# Designing a nanobody against a DUF433 protein

The target is a DUF433 domain-containing protein from Halobacteriales. Its site combines loops and helices, with acidic side chains among basic and nonpolar ones.

Target sequence: MSSVEVYGIVPGEESEIHDEPHIEGSRITVRYVYSQVEERGLRPESVADRYDLDLADVYAALTYYHRNPEVMGRVEKRRERLSEKAAEMTTLTPPHDRLRR

Starting nanobody: QWQLVESGGGLVQAGGSLRLSCTASGFTFRRYDMGWYRQTAGNEREWVAAITRTGRTTYADSVKGRFTISRDNAKNTVYLQMNSLKPEDTAVYYCAALLTGVDPRRLTPHYWGQGTPVTVSS

Every structure and binding effect described here is computed, not measured. Numbering runs sequentially along each chain rather than following an antibody scheme, and residues belong to the nanobody unless marked as the target's. Each candidate is built on, and compared with, the best design so far, called the current lead.

## The binding loops (CDRs) and the target's acidic residues

Q: What does Arg31 to Lys do in CDR1?

A: Predicted binding is stronger, and this candidate becomes the current lead. Arginine forms salt bridges with target Glu24 and Asp57. In a shifted pose, lysine keeps the second bridge and still rests against target Glu24. These contacts alone do not explain the gain.

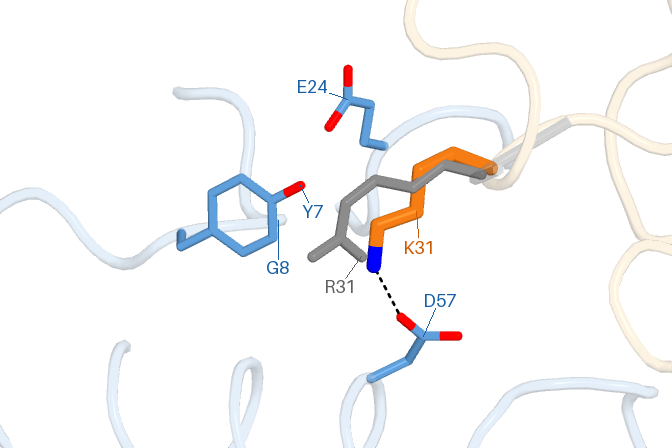
Arg31 to Lys near target Tyr7, Glu24 and Asp57, with the old side chain gray, the new one orange and target residues blue. Each close-up shows one of several predicted models, with close polar atoms joined by dashes; the text goes by what most predictions agree on, which may be fewer bonds.

Q: How does Tyr59 to Gln in CDR2 fare?

A: It comes out behind in the prediction. Neither residue touches the target steadily, so the effect is probably indirect. The nanobody repositions, gaining hydrogen bonds through Thr52 and Thr100 but losing packing against target Leu53 and Arg27.

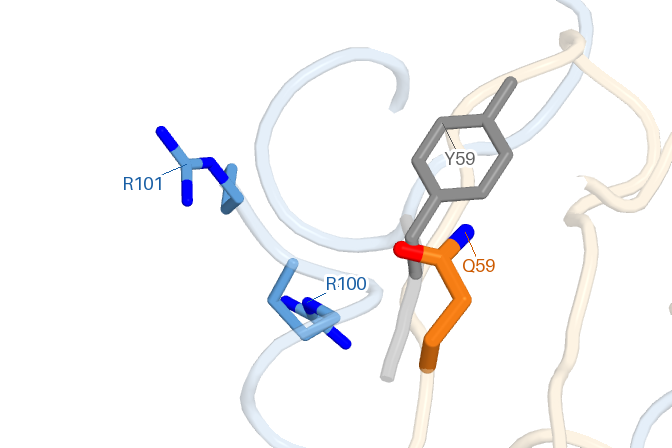
Tyr59 to Gln, with target Arg100 and Arg101.

Q: What follows from Arg30 to Met in CDR1 plus Gly101 to Tyr in CDR3?

A: Predicted binding is far weaker. Methionine gives up arginine's hydrogen bond and packing with target Tyr7, while Tyr101 meets target Arg27 in an altered pose. Either mutation could be responsible.

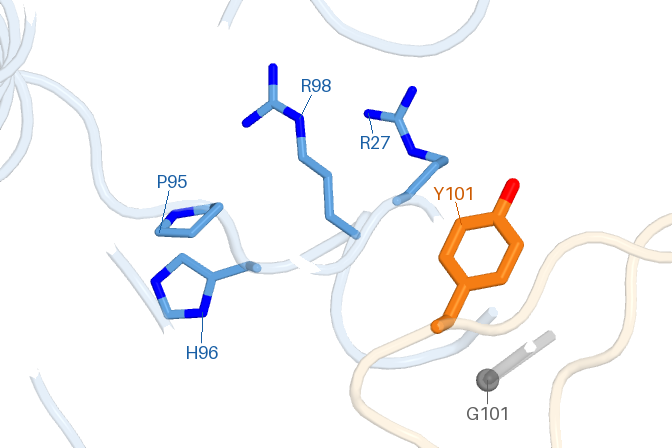
Gly101 to Tyr, with target Arg27, Pro95, His96 and Arg98.

Q: What about Arg56 to Gln in CDR2 with Pro104 to Ala in CDR3?

A: The candidate is predicted to bind far worse, and it cannot be placed reliably on the target. Arg56 forms salt bridges with target Asp49 and Asp52, which neutral glutamine cannot replace. That is a plausible cause, although Pro104, without any steady contact, may help shape its loop.

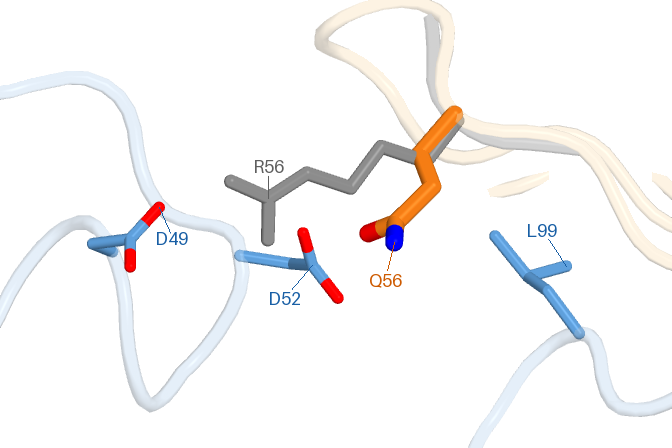
Arg56 to Gln, overlaid on the earlier pose, with target Asp49, Asp52 and Leu99.

## CDR3 and its surroundings

Q: What is the effect of Asp33 to Ser in CDR1 with Pro104 to Asp in CDR3?

A: The pair is predicted to boost binding, and both mutations are kept. Neither position has a lasting target contact before or after. The pose adjusts: Thr52 gains a hydrogen bond to target Asp52, Leu99 and Thr100 settle against target Ser26, and Arg53 loses a hydrogen bond to the backbone of target Gly25. The benefit seems indirect and cannot be assigned to either mutation.

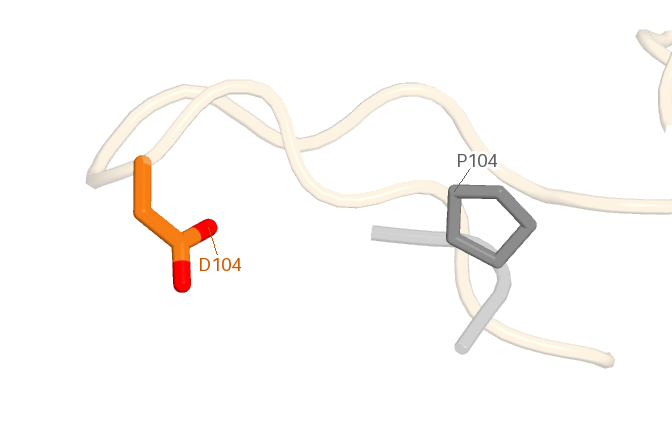
Pro104 to Asp, with the old binder overlaid on the new pose and no target residue near enough to draw.

Q: How does Thr57 to Ile in CDR2 perform alongside Val102 to Ile in CDR3?

A: This candidate comes out ahead in the prediction and becomes the current lead. The pose moves, but position 57 still lacks a steady contact, and Ile102 lies against target Ile28 and Tyr32 as valine does. The contacts leave the gain unexplained.

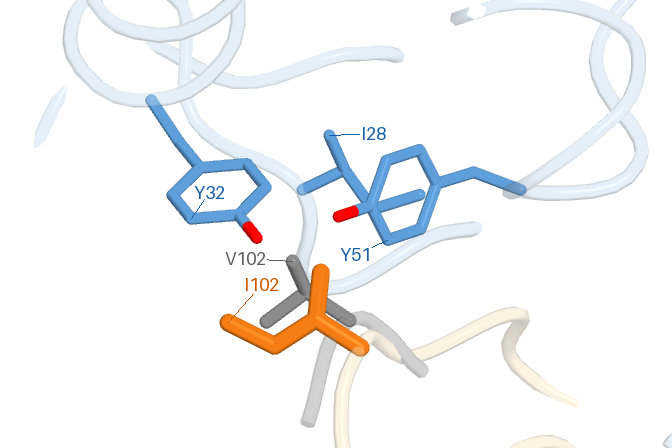
Val102 to Ile near target Ile28, Tyr32 and Tyr51, with the old binder overlaid on the new pose.

Q: What does Gly101 to Phe do by itself?

A: It is predicted to diminish binding sharply. Glycine only grazes target Ile28 and Tyr51, whereas phenylalanine leans on target Arg27 and the pose changes. Arg105 gains packing, but Thr100 loses its backbone hydrogen bond with target Gly25 and its packing against target Ser26. Bulk here probably disturbs how the loop sits, which also fits the tyrosine candidate.

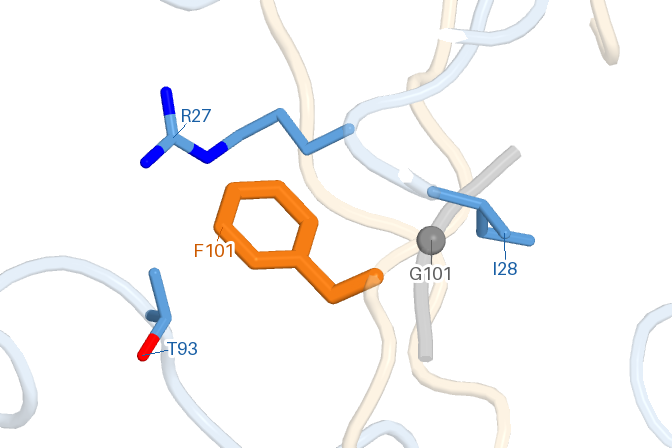
Gly101 to Phe, with target Arg27, Ile28 and Thr93.

Q: What happens with Arg105 to His and Tyr111 to Leu, both in CDR3?

A: Predicted binding is weaker. Arg105 merely brushes target Asp97, while Tyr111 hydrogen-bonds to target Glu16, and neither replacement holds a contact. Losing that bond is a likely cause, though the mutations are not tested separately.

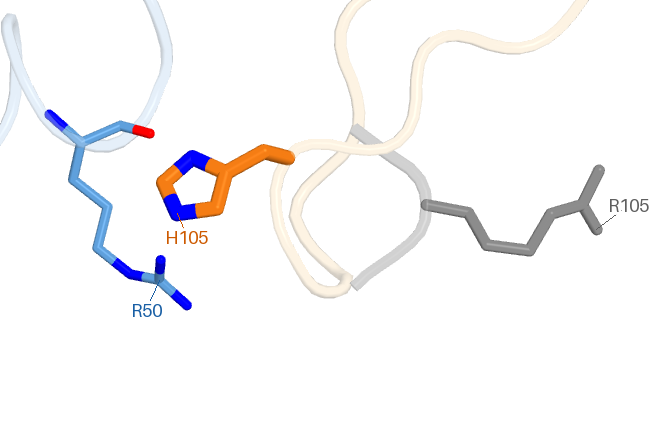
Arg105 to His near target Arg50, with the old binder overlaid on the new pose.

## Side chains along CDR2 and CDR3

Q: How does Thr54 to Ser in CDR2 compare?

A: It is predicted to bind worse. Serine still hydrogen-bonds to target Asp52, now through its backbone too, but loses threonine's packing against target Asp52 and Leu53. Threonine's methyl group appears to matter.

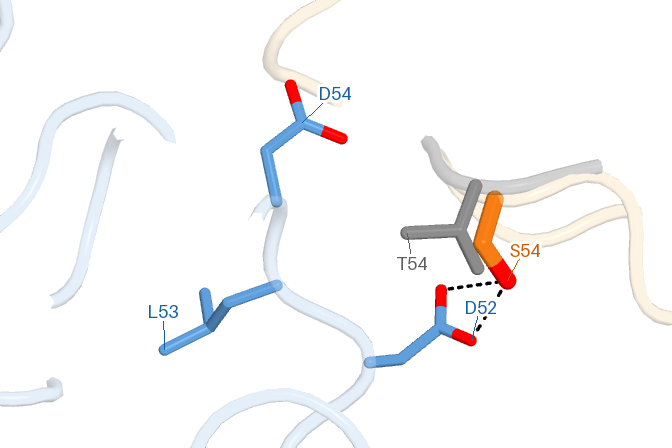
Thr54 to Ser, with target Asp52, Leu53 and Asp54.

Q: What comes of Arg106 to Trp in CDR3?

A: Predicted binding is about the same, so the current lead stays. Arginine lies against the like-charged target Arg101, while tryptophan contacts target Arg98 instead. Removing the apparent repulsion brings no net benefit.

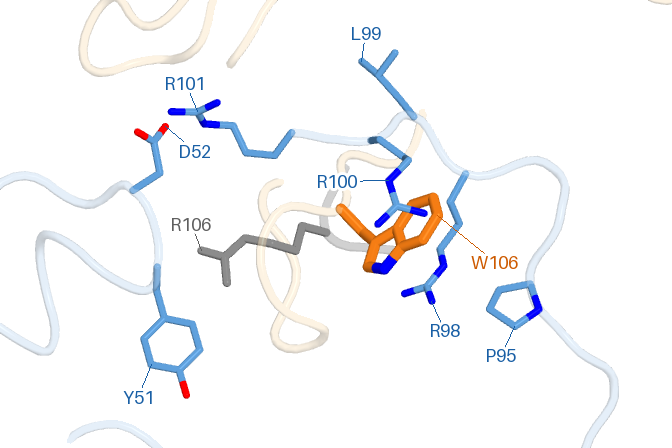
Arg106 to Trp, with target residues including Arg98 and Arg101.

Q: What does the reversal Ile102 to Val do?

A: The prediction is essentially unchanged, and Ile102 remains. Both side chains touch target Ile28 and Tyr32. This suggests that the earlier paired gain owes more to Ile57 than to the extra carbon at 102.

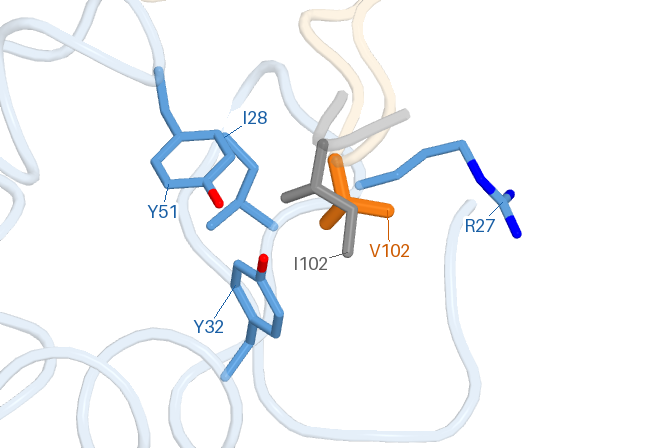
Ile102 to Val, with target Arg27, Ile28, Tyr32 and Tyr51.

Q: And Ile102 to Tyr?

A: It comes out about level in the prediction and is not adopted. Tyrosine keeps both packing partners, adds target Arg27, and hydrogen-bonds to the backbone of target Arg27 and Thr29. Arg105 also gains a salt bridge with target Asp49. More contacts need not mean stronger predicted binding.

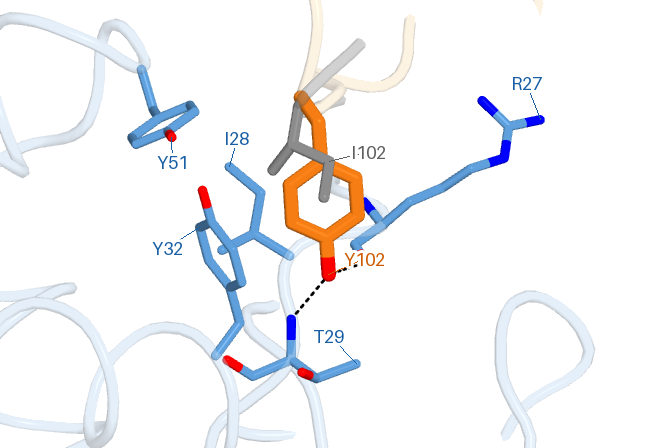
Ile102 to Tyr, with target Arg27, Ile28, Thr29 and Tyr32.

Q: Where does Pro109 to Gly in CDR3 leave the design?

A: It falls behind in the prediction. Neither residue contacts the target steadily, yet Ile102 loses touch with target Ile28. Flexible glycine may loosen a loop that proline helps to hold.

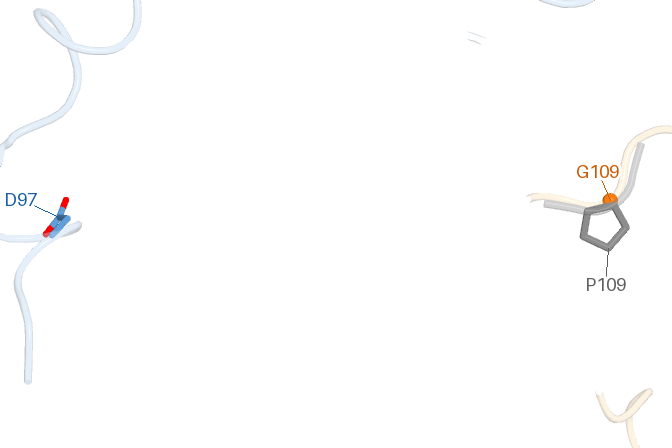
Pro109 to Gly, with target Asp97.

## CDR1 together with CDR3

Q: What results from Lys31 to Gln with Gly101 to Ile?

A: Predicted binding is far weaker, and no trustworthy pose emerges. Glutamine cannot reproduce lysine's salt bridge with target Asp57, and isoleucine adds bulk where glycine skims target Ile28 and Tyr51. Both may contribute.

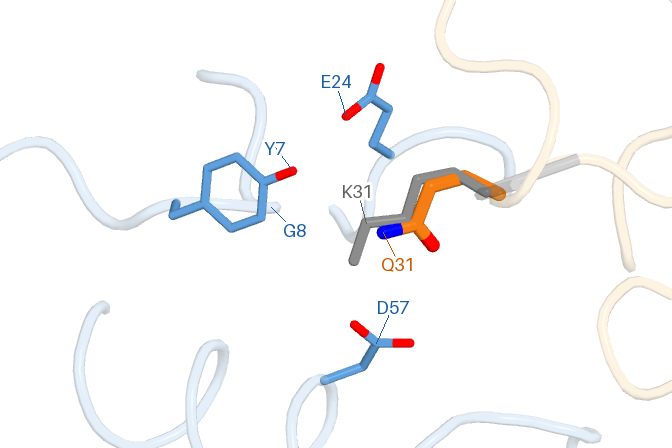
Lys31 to Gln, with target Tyr7, Glu24 and Asp57.

Q: How do Tyr32 to Phe and Arg106 to Leu fare together?

A: The candidate is predicted to bind about as well as the current lead, which stands. Either ring at 32 rests on target Gly25, so the hydroxyl looks dispensable. Leu106 loses both the packing and the like-charge encounter with target Arg101.

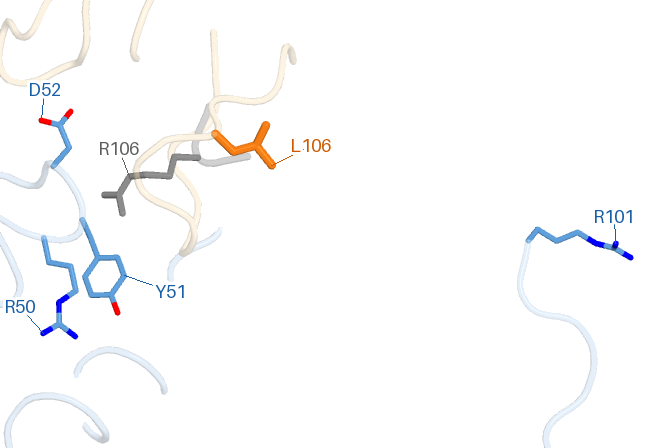
Arg106 to Leu, with target Arg50, Tyr51, Asp52 and Arg101.

Q: What is the outcome of Thr28 to Leu with Leu107 to Trp?

A: The pair is predicted to diminish binding greatly. Leu28 trades a hydrogen bond to target Glu24 for packing against target Tyr7 and Glu24, and Trp107 loses leucine's contact with target Leu99. In the shifted pose, CDR3 gains hydrogen bonds but loses packing against target Ser26. A nonpolar group beside an acid, or an oversized ring at 107, could be the cause.

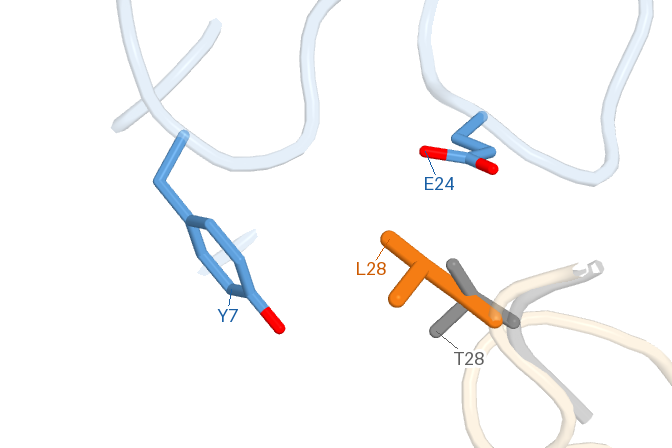
Thr28 to Leu, with target Tyr7 and Glu24.

## The whole interface

The best design carries Arg31 to Lys, Asp33 to Ser, Thr57 to Ile, Val102 to Ile and Pro104 to Asp. It is predicted to bind far better than the starting nanobody, with a confidently modelled interface.

Final sequence: QWQLVESGGGLVQAGGSLRLSCTASGFTFRKYSMGWYRQTAGNEREWVAAITRTGRITYADSVKGRFTISRDNAKNTVYLQMNSLKPEDTAVYYCAALLTGIDDRRLTPHYWGQGTPVTVSS

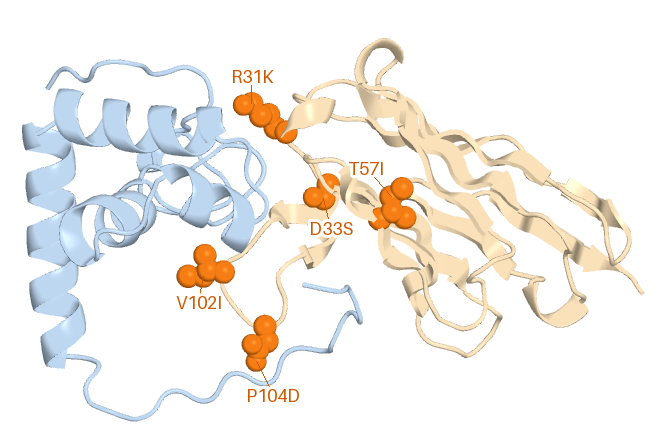
The final complex, with the target pale blue, the binder pale orange and side chains that differ from the start as orange spheres.

The predictions favor positive side chains facing the target's acids: Lys31 and Arg53 at target Asp57, and Arg56 at target Asp49 and Asp52. Around them, Thr28, Arg30, Thr52, His110 and Tyr111 supply hydrogen bonds, while Thr54 both bonds and packs.

In CDR3, they favor Leu99 lying across the target's Gly25 to Arg27 loop, Thr100 pairing with that loop's backbone, and glycine at 101. Position 102 accepts valine, isoleucine or tyrosine against target Ile28 and Tyr32, and 106 is also tolerant. Ser33, Ile57, Tyr59, Asp104 and Pro109 are worth keeping despite lacking steady contacts. The predictions argue against bulk at 101, serine at 54, glycine at 109 and, on the less certain evidence of paired mutations, removing the charge at 31 or 56.